Mutations in an antibody Fv modelled against a Streptomyces MBL fold metallo-hydrolase

Target sequence: REVEDGDILDFGGGAVVIAVPGHTEGSIALHLPEPAVLFTGDAVANVGRTMLGVFNTDRARAIESLHRLAKLEVETAVFGHGDPIGRGATAALQAAAAATM

Starting Fv: VH: QVQLVQSGAEVKKPGASVKVSCRASGYDFILSTMSWVRQAPGQGLEWMGWIFPLVGMTDYSQKLQGRVTMTTDTSTNTVYMELRTLQSDDTAVYYCARGAELKREPGDGGGLDVWGQGTTVTVSS VL: DVVMTQSPLSLPVTLGQPASISCRSSQSLLHKNGNNYLNWFQQGPGQSPRRLIYKASNRDSGVPDRFSGSGSGTDFTLKISRVEAEDVGVYYCMQSFHSRLTFGGGTKVEIK

Here is the predicted structure of the unmutated complex.
């Protein structure tokens, strides 16, 4: 199924779809801007620390996707793998992005 | 017509697991989340989590994190909810309910508009 | 998590008379888009829940017009203008402002 960047999953006031290719071509994240919640899918993992997701089909694109997510205002992040971050998730995403060079 | 049809009643021992199915029809299955909600005898409704079948993305209630897993089979339009390490206080009716829809214009806000018939799970020693 | 508090817990009513159920949330459910993400459900004896109202005041298709919802922010009300026998059951509010949904404790409506 093809989804577009900016499509809305109609939770509450809307979760914005963000295309995050790299793990797969069709990988998406969901961002709820007002509560500042991000669902990263497998683009990002949080096992011991927040890091680029694993088993990427295109690592360069995965890194680009992580850097785009790191620009979002995020308090809470939920990952495909690893424990959620309840608060301050932007800093963790930024650290993960910095670690990729 | 939108329908959610759940698997039949289950009786389990403490420590076991249960896997309840919910088969959807009448809408584009992969474009809406599915929530699971349970109700212990004489008690209120308790949200357990949701799954978004398009990408397999999930979020679970804090209380059940680590014990619940939701999965899908898109070839049969079916969602599964597995609850592990059952205790007697997991005795409840378990419902699936359709939630948020992926779309380009505003809708109802994901408020669980269609419900399954419920599946009774009894955990007894 | 958002805590939802309903009152009363039990509401005996006379047929043909109005009924009113209150729901309060621990956080505002009013989004910047002007909508309140508060839902009302009815559960008859032995039945699955049925949604009545979404976004605080919008009736679902097939819901009788004697049901109405109102309120904003943290305080919400479900009203039944004239109670009928089929209205017996438990009523729940639920917030869907956050992706982790939470229900109120329920209000049991019964005919006295």
């Amino acid at each position: 199924r093809e989804v577009e960047d900016g499509d809305i999953l109609d939770f509450g006031g809307g979760a914005v779809v963000i295309a995050v290719p790299g793990h797969t071509e069709g990988s998406i994240a969901l961002h709820l801007p007002e509560p500042a919640v991000l669902f990263t899918g497998d683009a990002v993992a949080n096992v011991g620390r927040t890091m680029l997701g694993v088993f990427n089909t295109d690592r360069a694109r995965a890194i680009e996707s992580l850097h785009r997510l790191a620009k979002l205002e995020v308090e809470t992040a939920v990952f495909g793998h690893g424990d959620p971050i309840g608060r301050g998730a932007t800093a963790a995403l930024q650290a993960a992005a910095a670690a990729t060079m | 017509q939108v329908q959610l049809v759940q698997s039949g009643a289950e009786v389990k021992k403490p420590g076991a697991s249960v896997k309840v199915s919910c088969r959807a029809s009448g809408y584009d299955f992969i474009l809406s989340t599915m929530s699971w909600v349970r109700q212990a005898p004489g008690q209120g409704l308790e949200w357990m989590g949701w799954i978004f079948p398009l990408v397999g993305m999930t979020d679970y209630s804090q209380k059940l994190q680590g014990r619940v897993t939701m999965t899908t089979d898109t070839s049969t339009n079916t969602v599964y909810m597995e609850l592990r390490t059952l205790q007697s206080d997991d005795t409840a009716v378990y419902y699936c309910a359709r939630g948020a829809e992926l779309k380009r214009e505003p809708g109802d806000g994901g408020g669980l508009d269609v419900w399954g018939q419920g599946t009774t799970v009894t955990v007894s020693s | 998590d958002v805590v939802m508090t309903q009152s009363p817990l039990s509401l005996p009513v006379t047929l043909g008379q109005p009924a009113s159920i209150s729901c309060r949330s621990s956080q505002s459910l009013l989004h910047k888009n002007g909508n309140n993400y508060l839902n009302w459900f009815q559960q008859g004896p032995g039945q699955s829940p049925r949604r009545l109202i979404y976004k605080a005041s919008n009736r679902d298709s097939g819901v009788p017009d004697r049901f109405s919802g109102s309120g904003s922010g943290t305080d919400f009300t479900l009203k039944i203008s004239r109670v009928e026998a089929e209205d017996v059951g438990v009523y729940y509010c639920m917030q869907s402002f956050h992706s982790r949904l939470t229900f109120g404790g329920g209000t049991k409506v019964e005919i006295k």

The site comprised hydrophobic strand residues of the target, including L9, I28, L30, L32, V37 and F39, and neighbouring loops carrying V3, D10 to G13, and E34. Heavy chain (HC) CDR-H2 lay against the hydrophobic residues, CDR-H3 ran alongside target I8 to G12, and the light chain (LC) covered the loops near target G12 and E34. Numbering is sequential along each chain. No design was made or assayed; all structures and outcomes were computed. Each design was compared with the parent sequence, the best obtained up to that point.

1. HC F52->W / HC E101->Q ranked higher and became the parent sequence. In CDR-H2, W52 kept the phenylalanine's contact with target L9 and also reached I28. In CDR-H3, Q101 preserved the backbone hydrogen bond to target D10. The larger ring plausibly buried more hydrophobic surface, and removing a charge near an acidic residue may have helped, but the two contributions were not separated.

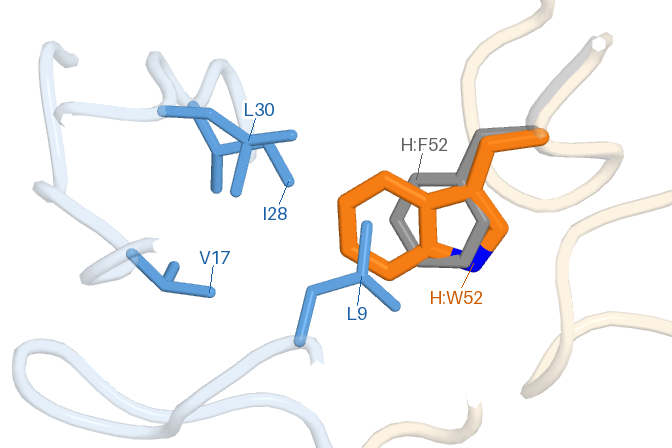
HC F52->W with target L9, V17, I28 and L30; close-ups show the old side chain in gray, the new one in orange and target residues in blue. These views use one predicted model apiece and draw its polar contacts as dashes; the text follows the consensus of the predictions, so the two can differ.

2. LC S99->I was disfavored by the calculation. At this CDR-L3 position, isoleucine added target L32 to the serine's contacts with F11 and F39, while LC F97 lost target E34. The branched side chain may have disturbed the loop, offsetting its added packing.

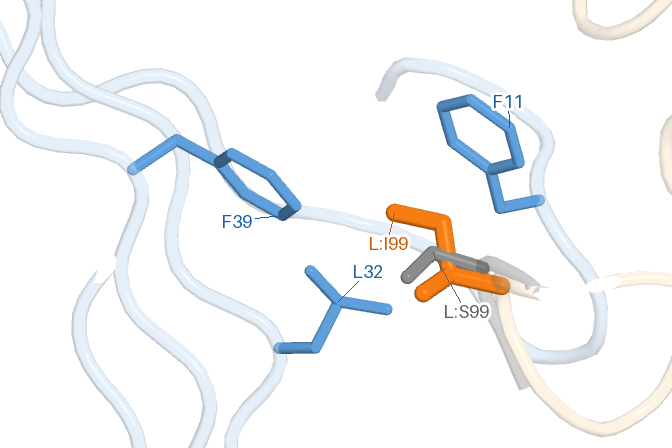
LC S99->I with target F11, L32 and F39.

3. HC L102->Q / HC G109->H ranked far lower, and the complex could not be modelled reliably. In the parent CDR-H3, L102 rested on target V3, D7 and L9, and the G109 backbone hydrogen-bonded to D10. Either a polar replacement for the leucine or added bulk at the glycine could have been responsible.

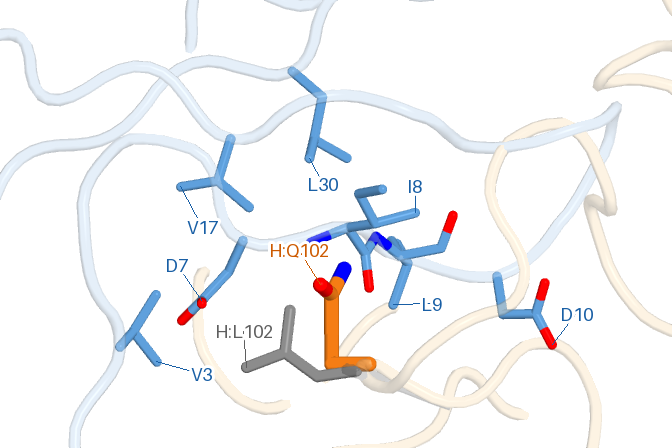
HC L102->Q, laid onto the earlier design's pose, with target V3, D7, L9 and D10.

4. HC D108->G left predicted affinity essentially unchanged and was not retained. Glycine kept this CDR-H3 residue's backbone hydrogen bond to target D10 and removed a carboxylate close to that aspartate. The like-charge pairing apparently cost little, or its relief was offset by greater loop flexibility.

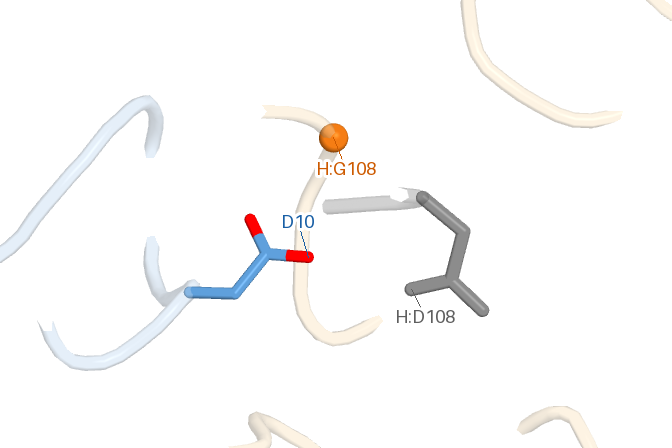
HC D108->G with target D10.

5. HC A100->L / LC F97->H was predicted to bind more weakly. In CDR-H3, alanine had touched target L9, D10 and F11, whereas leucine touched only F11. In CDR-L3, H97 exchanged packing on target E34 for a backbone hydrogen bond with G13. HC W50 also lost target F11 and F39, suggesting that the interface had shifted, possibly to accommodate the leucine.

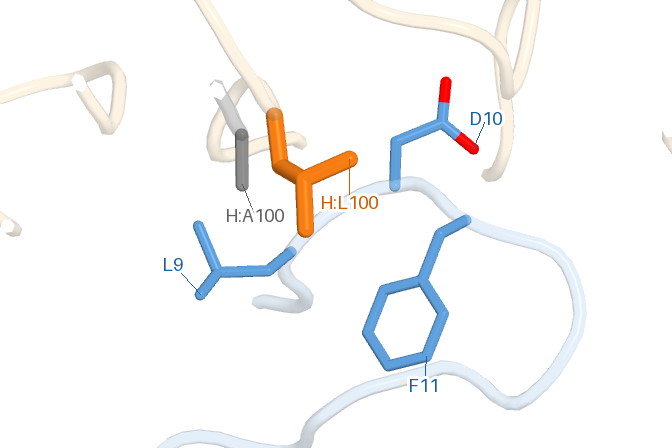
HC A100->L with target L9, D10 and F11.

6. With HC W52->I, predicted affinity fell sharply. Isoleucine retained target L9 but contacted L30 in place of I28, and HC A100 lost its packing on target D10. Hydrophobicity alone seemed insufficient here, probably because a broad aromatic face covered the strands better.

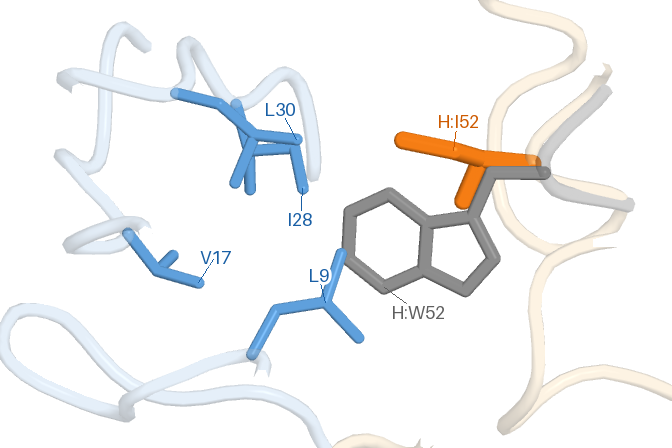
HC W52->I with target L9, V17, I28 and L30.

7. The predicted effect of HC M57->V was negative. This CDR-H2 methionine had spanned target L30 and F39, but valine reached only F39, and HC R104 lost its salt bridge to target E4. A long, flexible side chain appeared better suited to the distance.

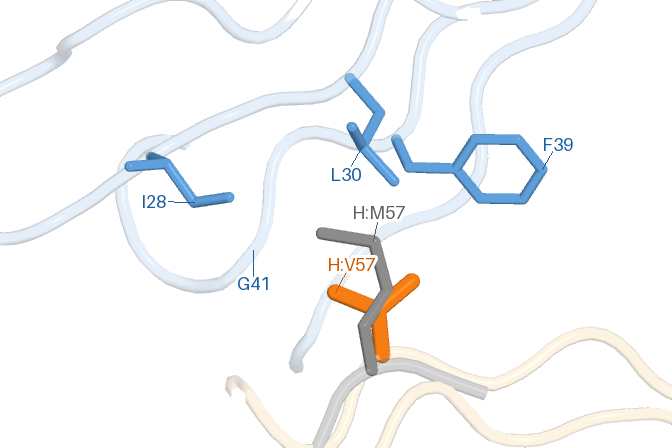
HC M57->V with target I28, L30 and F39.

8. HC A100->P ranked lower. Proline kept target D10 and F11 but lost L9, and the backbone hydrogen bonds from HC Q101 and D108 to target D10 disappeared. The ring probably distorted CDR-H3, and new polar contacts from LC Y37 and K55 to target D10 did not compensate.

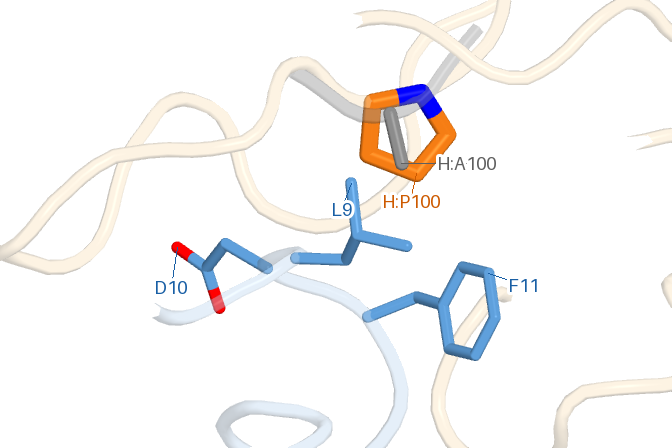
HC A100->P with target L9, D10 and F11.

9. HC L31->R was favored by the calculation and was carried forward. The CDR-H1 leucine had made no persistent contact, and arginine only grazed target R1 and L9. LC K32 gained a backbone hydrogen bond to target E34, while HC R104 lost its salt bridges to target E4 and D7. These contacts did not clearly explain the gain, although positive charge might suit the acidic surroundings.

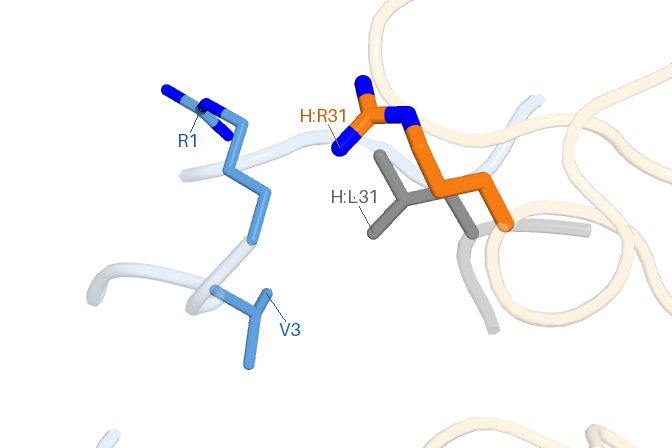
HC L31->R with target R1 and V3.

10. HC A100->S / HC L102->G had a large negative predicted effect, and no dependable binding mode emerged. In the parent sequence, A100 had contacted target L9, D10 and F11, and L102 had covered V3 and L9. Together the mutations removed nonpolar surface facing target L9, which probably left CDR-H3 poorly anchored.

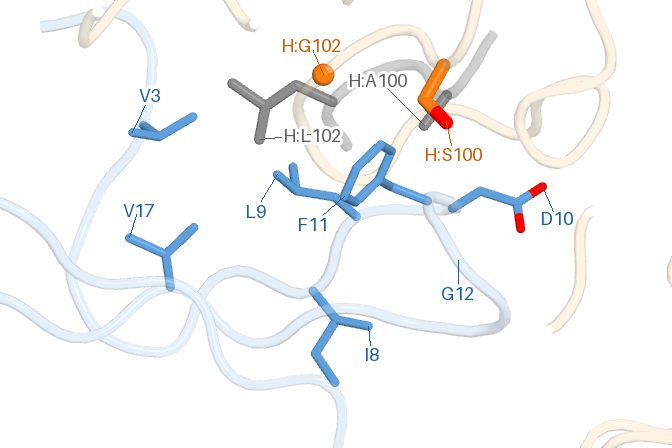
HC A100->S / HC L102->G with target V3, L9, D10 and F11.

11. Predicted affinity fell with HC D59->L / HC R104->H. In CDR-H2, leucine contacted target F39 just as aspartate had, and neither residue at HC 104 engaged the target consistently. LC K32 lost its hydrogen bond to target E34, but the contacts offered no clear cause.

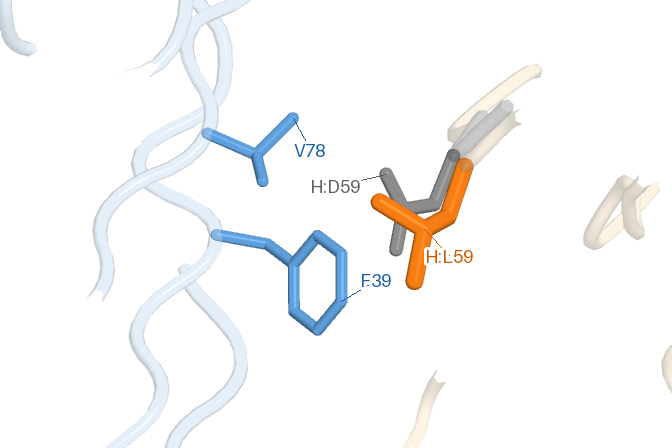
HC D59->L with target F39 and V78.

12. HC G110->S ranked level with the parent sequence, which was kept. The backbone hydrogen bond to target D10 persisted, and HC R104 regained a salt bridge to target D7. This CDR-H3 position apparently had room for a small side chain.

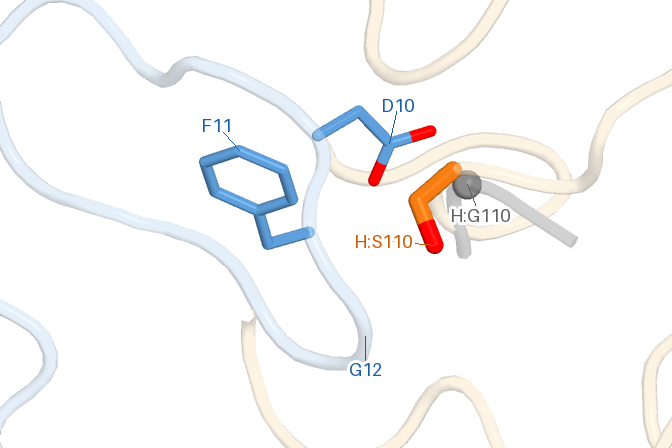
HC G110->S with target D10, F11 and G12.

13. The predicted effect of HC D59->Y was neutral, and the mutation was not adopted. Tyrosine contacted target L32 as well as F39. However, HC W50 moved from target F39 to L32, and LC H31 lost its packing on target G13 and E34, so gains and losses may have cancelled.

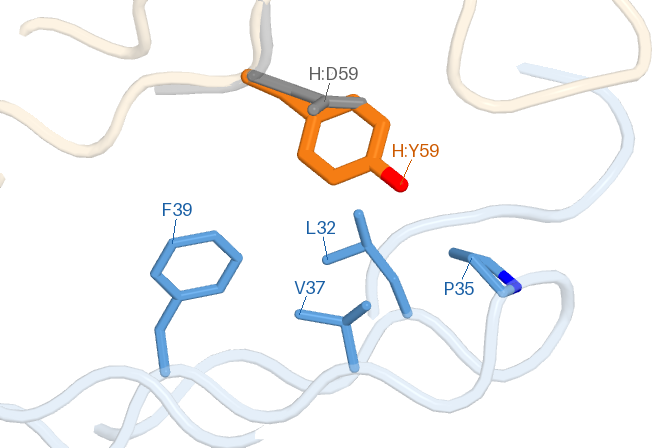
HC D59->Y, with the old binder laid onto the new pose, and target L32, P35, V37 and F39.

14. LC S99->P was predicted to bind more tightly and became the parent sequence. Proline kept target F11 and F39 and added L32 and V37, and the adjacent LC H98 also reached V37. Since isoleucine had contacted L32 yet ranked lower, the benefit probably came from the compact ring and the loop shape it imposed.

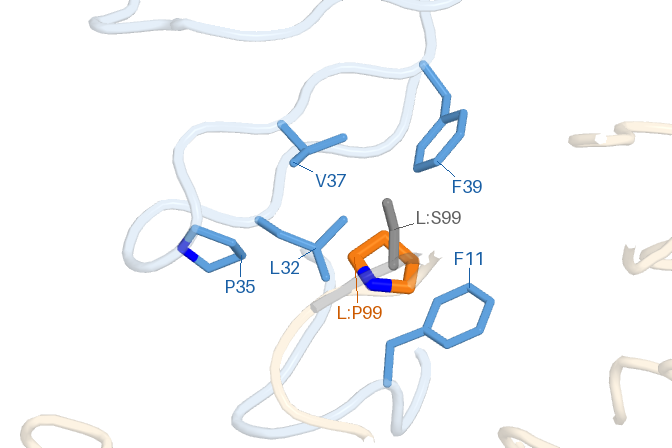
LC S99->P with target F11, L32, V37 and F39.

15. HC T33->R / LC F97->L was strongly disfavored by the calculation. In CDR-H1, arginine kept target F11 but lost the threonine's contact with L9. LC L97 touched target G12 instead of E34 and P35. HC G109 and G110 also lost backbone hydrogen bonds to target G12 and D10, respectively. A long, charged residue may have crowded the hydrophobic centre, although its effect was not isolated.

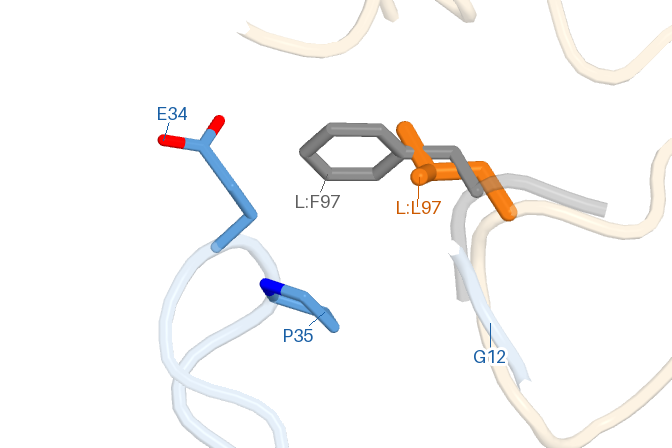
LC F97->L with target G12, E34 and P35.

Design 14 was the best overall, combining HC L31->R / HC F52->W / HC E101->Q / LC S99->P. It ranked far higher than the starting Fv, and its interface was modelled with confidence.

Final Fv: VH: QVQLVQSGAEVKKPGASVKVSCRASGYDFIRSTMSWVRQAPGQGLEWMGWIWPLVGMTDYSQKLQGRVTMTTDTSTNTVYMELRTLQSDDTAVYYCARGAQLKREPGDGGGLDVWGQGTTVTVSS VL: DVVMTQSPLSLPVTLGQPASISCRSSQSLLHKNGNNYLNWFQQGPGQSPRRLIYKASNRDSGVPDRFSGSGSGTDFTLKISRVEAEDVGVYYCMQSFHPRLTFGGGTKVEIK

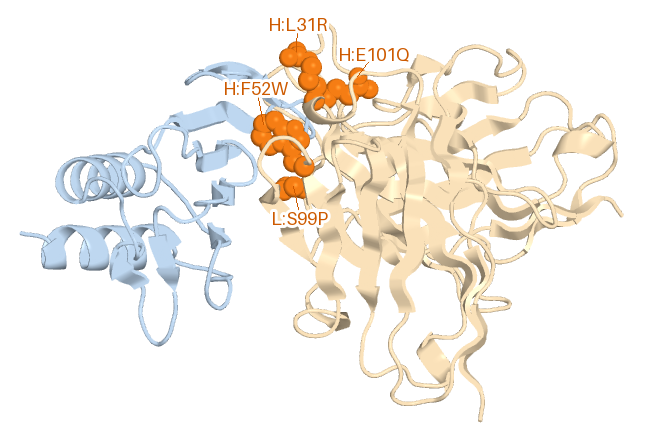
The final complex, with the target in pale blue, the binder in pale orange and side chains that differ from the start as orange spheres.

Overall, the predictions favored close-fitting coverage of the target's hydrophobic strands: a large aromatic at HC 52 over L9, I28 and L30, a long nonpolar residue at HC 57 between L30 and F39, and proline at LC 99 against F11, L32, V37 and F39. They also favored preserving CDR-H3 backbone hydrogen bonds to target I8, D10 and G12, with a small alanine at HC 100. Arginine was preferred to leucine at HC 31, for unclear reasons. Retaining HC T33, L102 and G109 and LC F97 appeared prudent, though these were changed only in double mutants. HC D108->G, G110->S and D59->Y made little difference. The substitutions to avoid, by these predictions, were branched aliphatic residues at HC 52, HC 57 and LC 99, and proline at HC 100.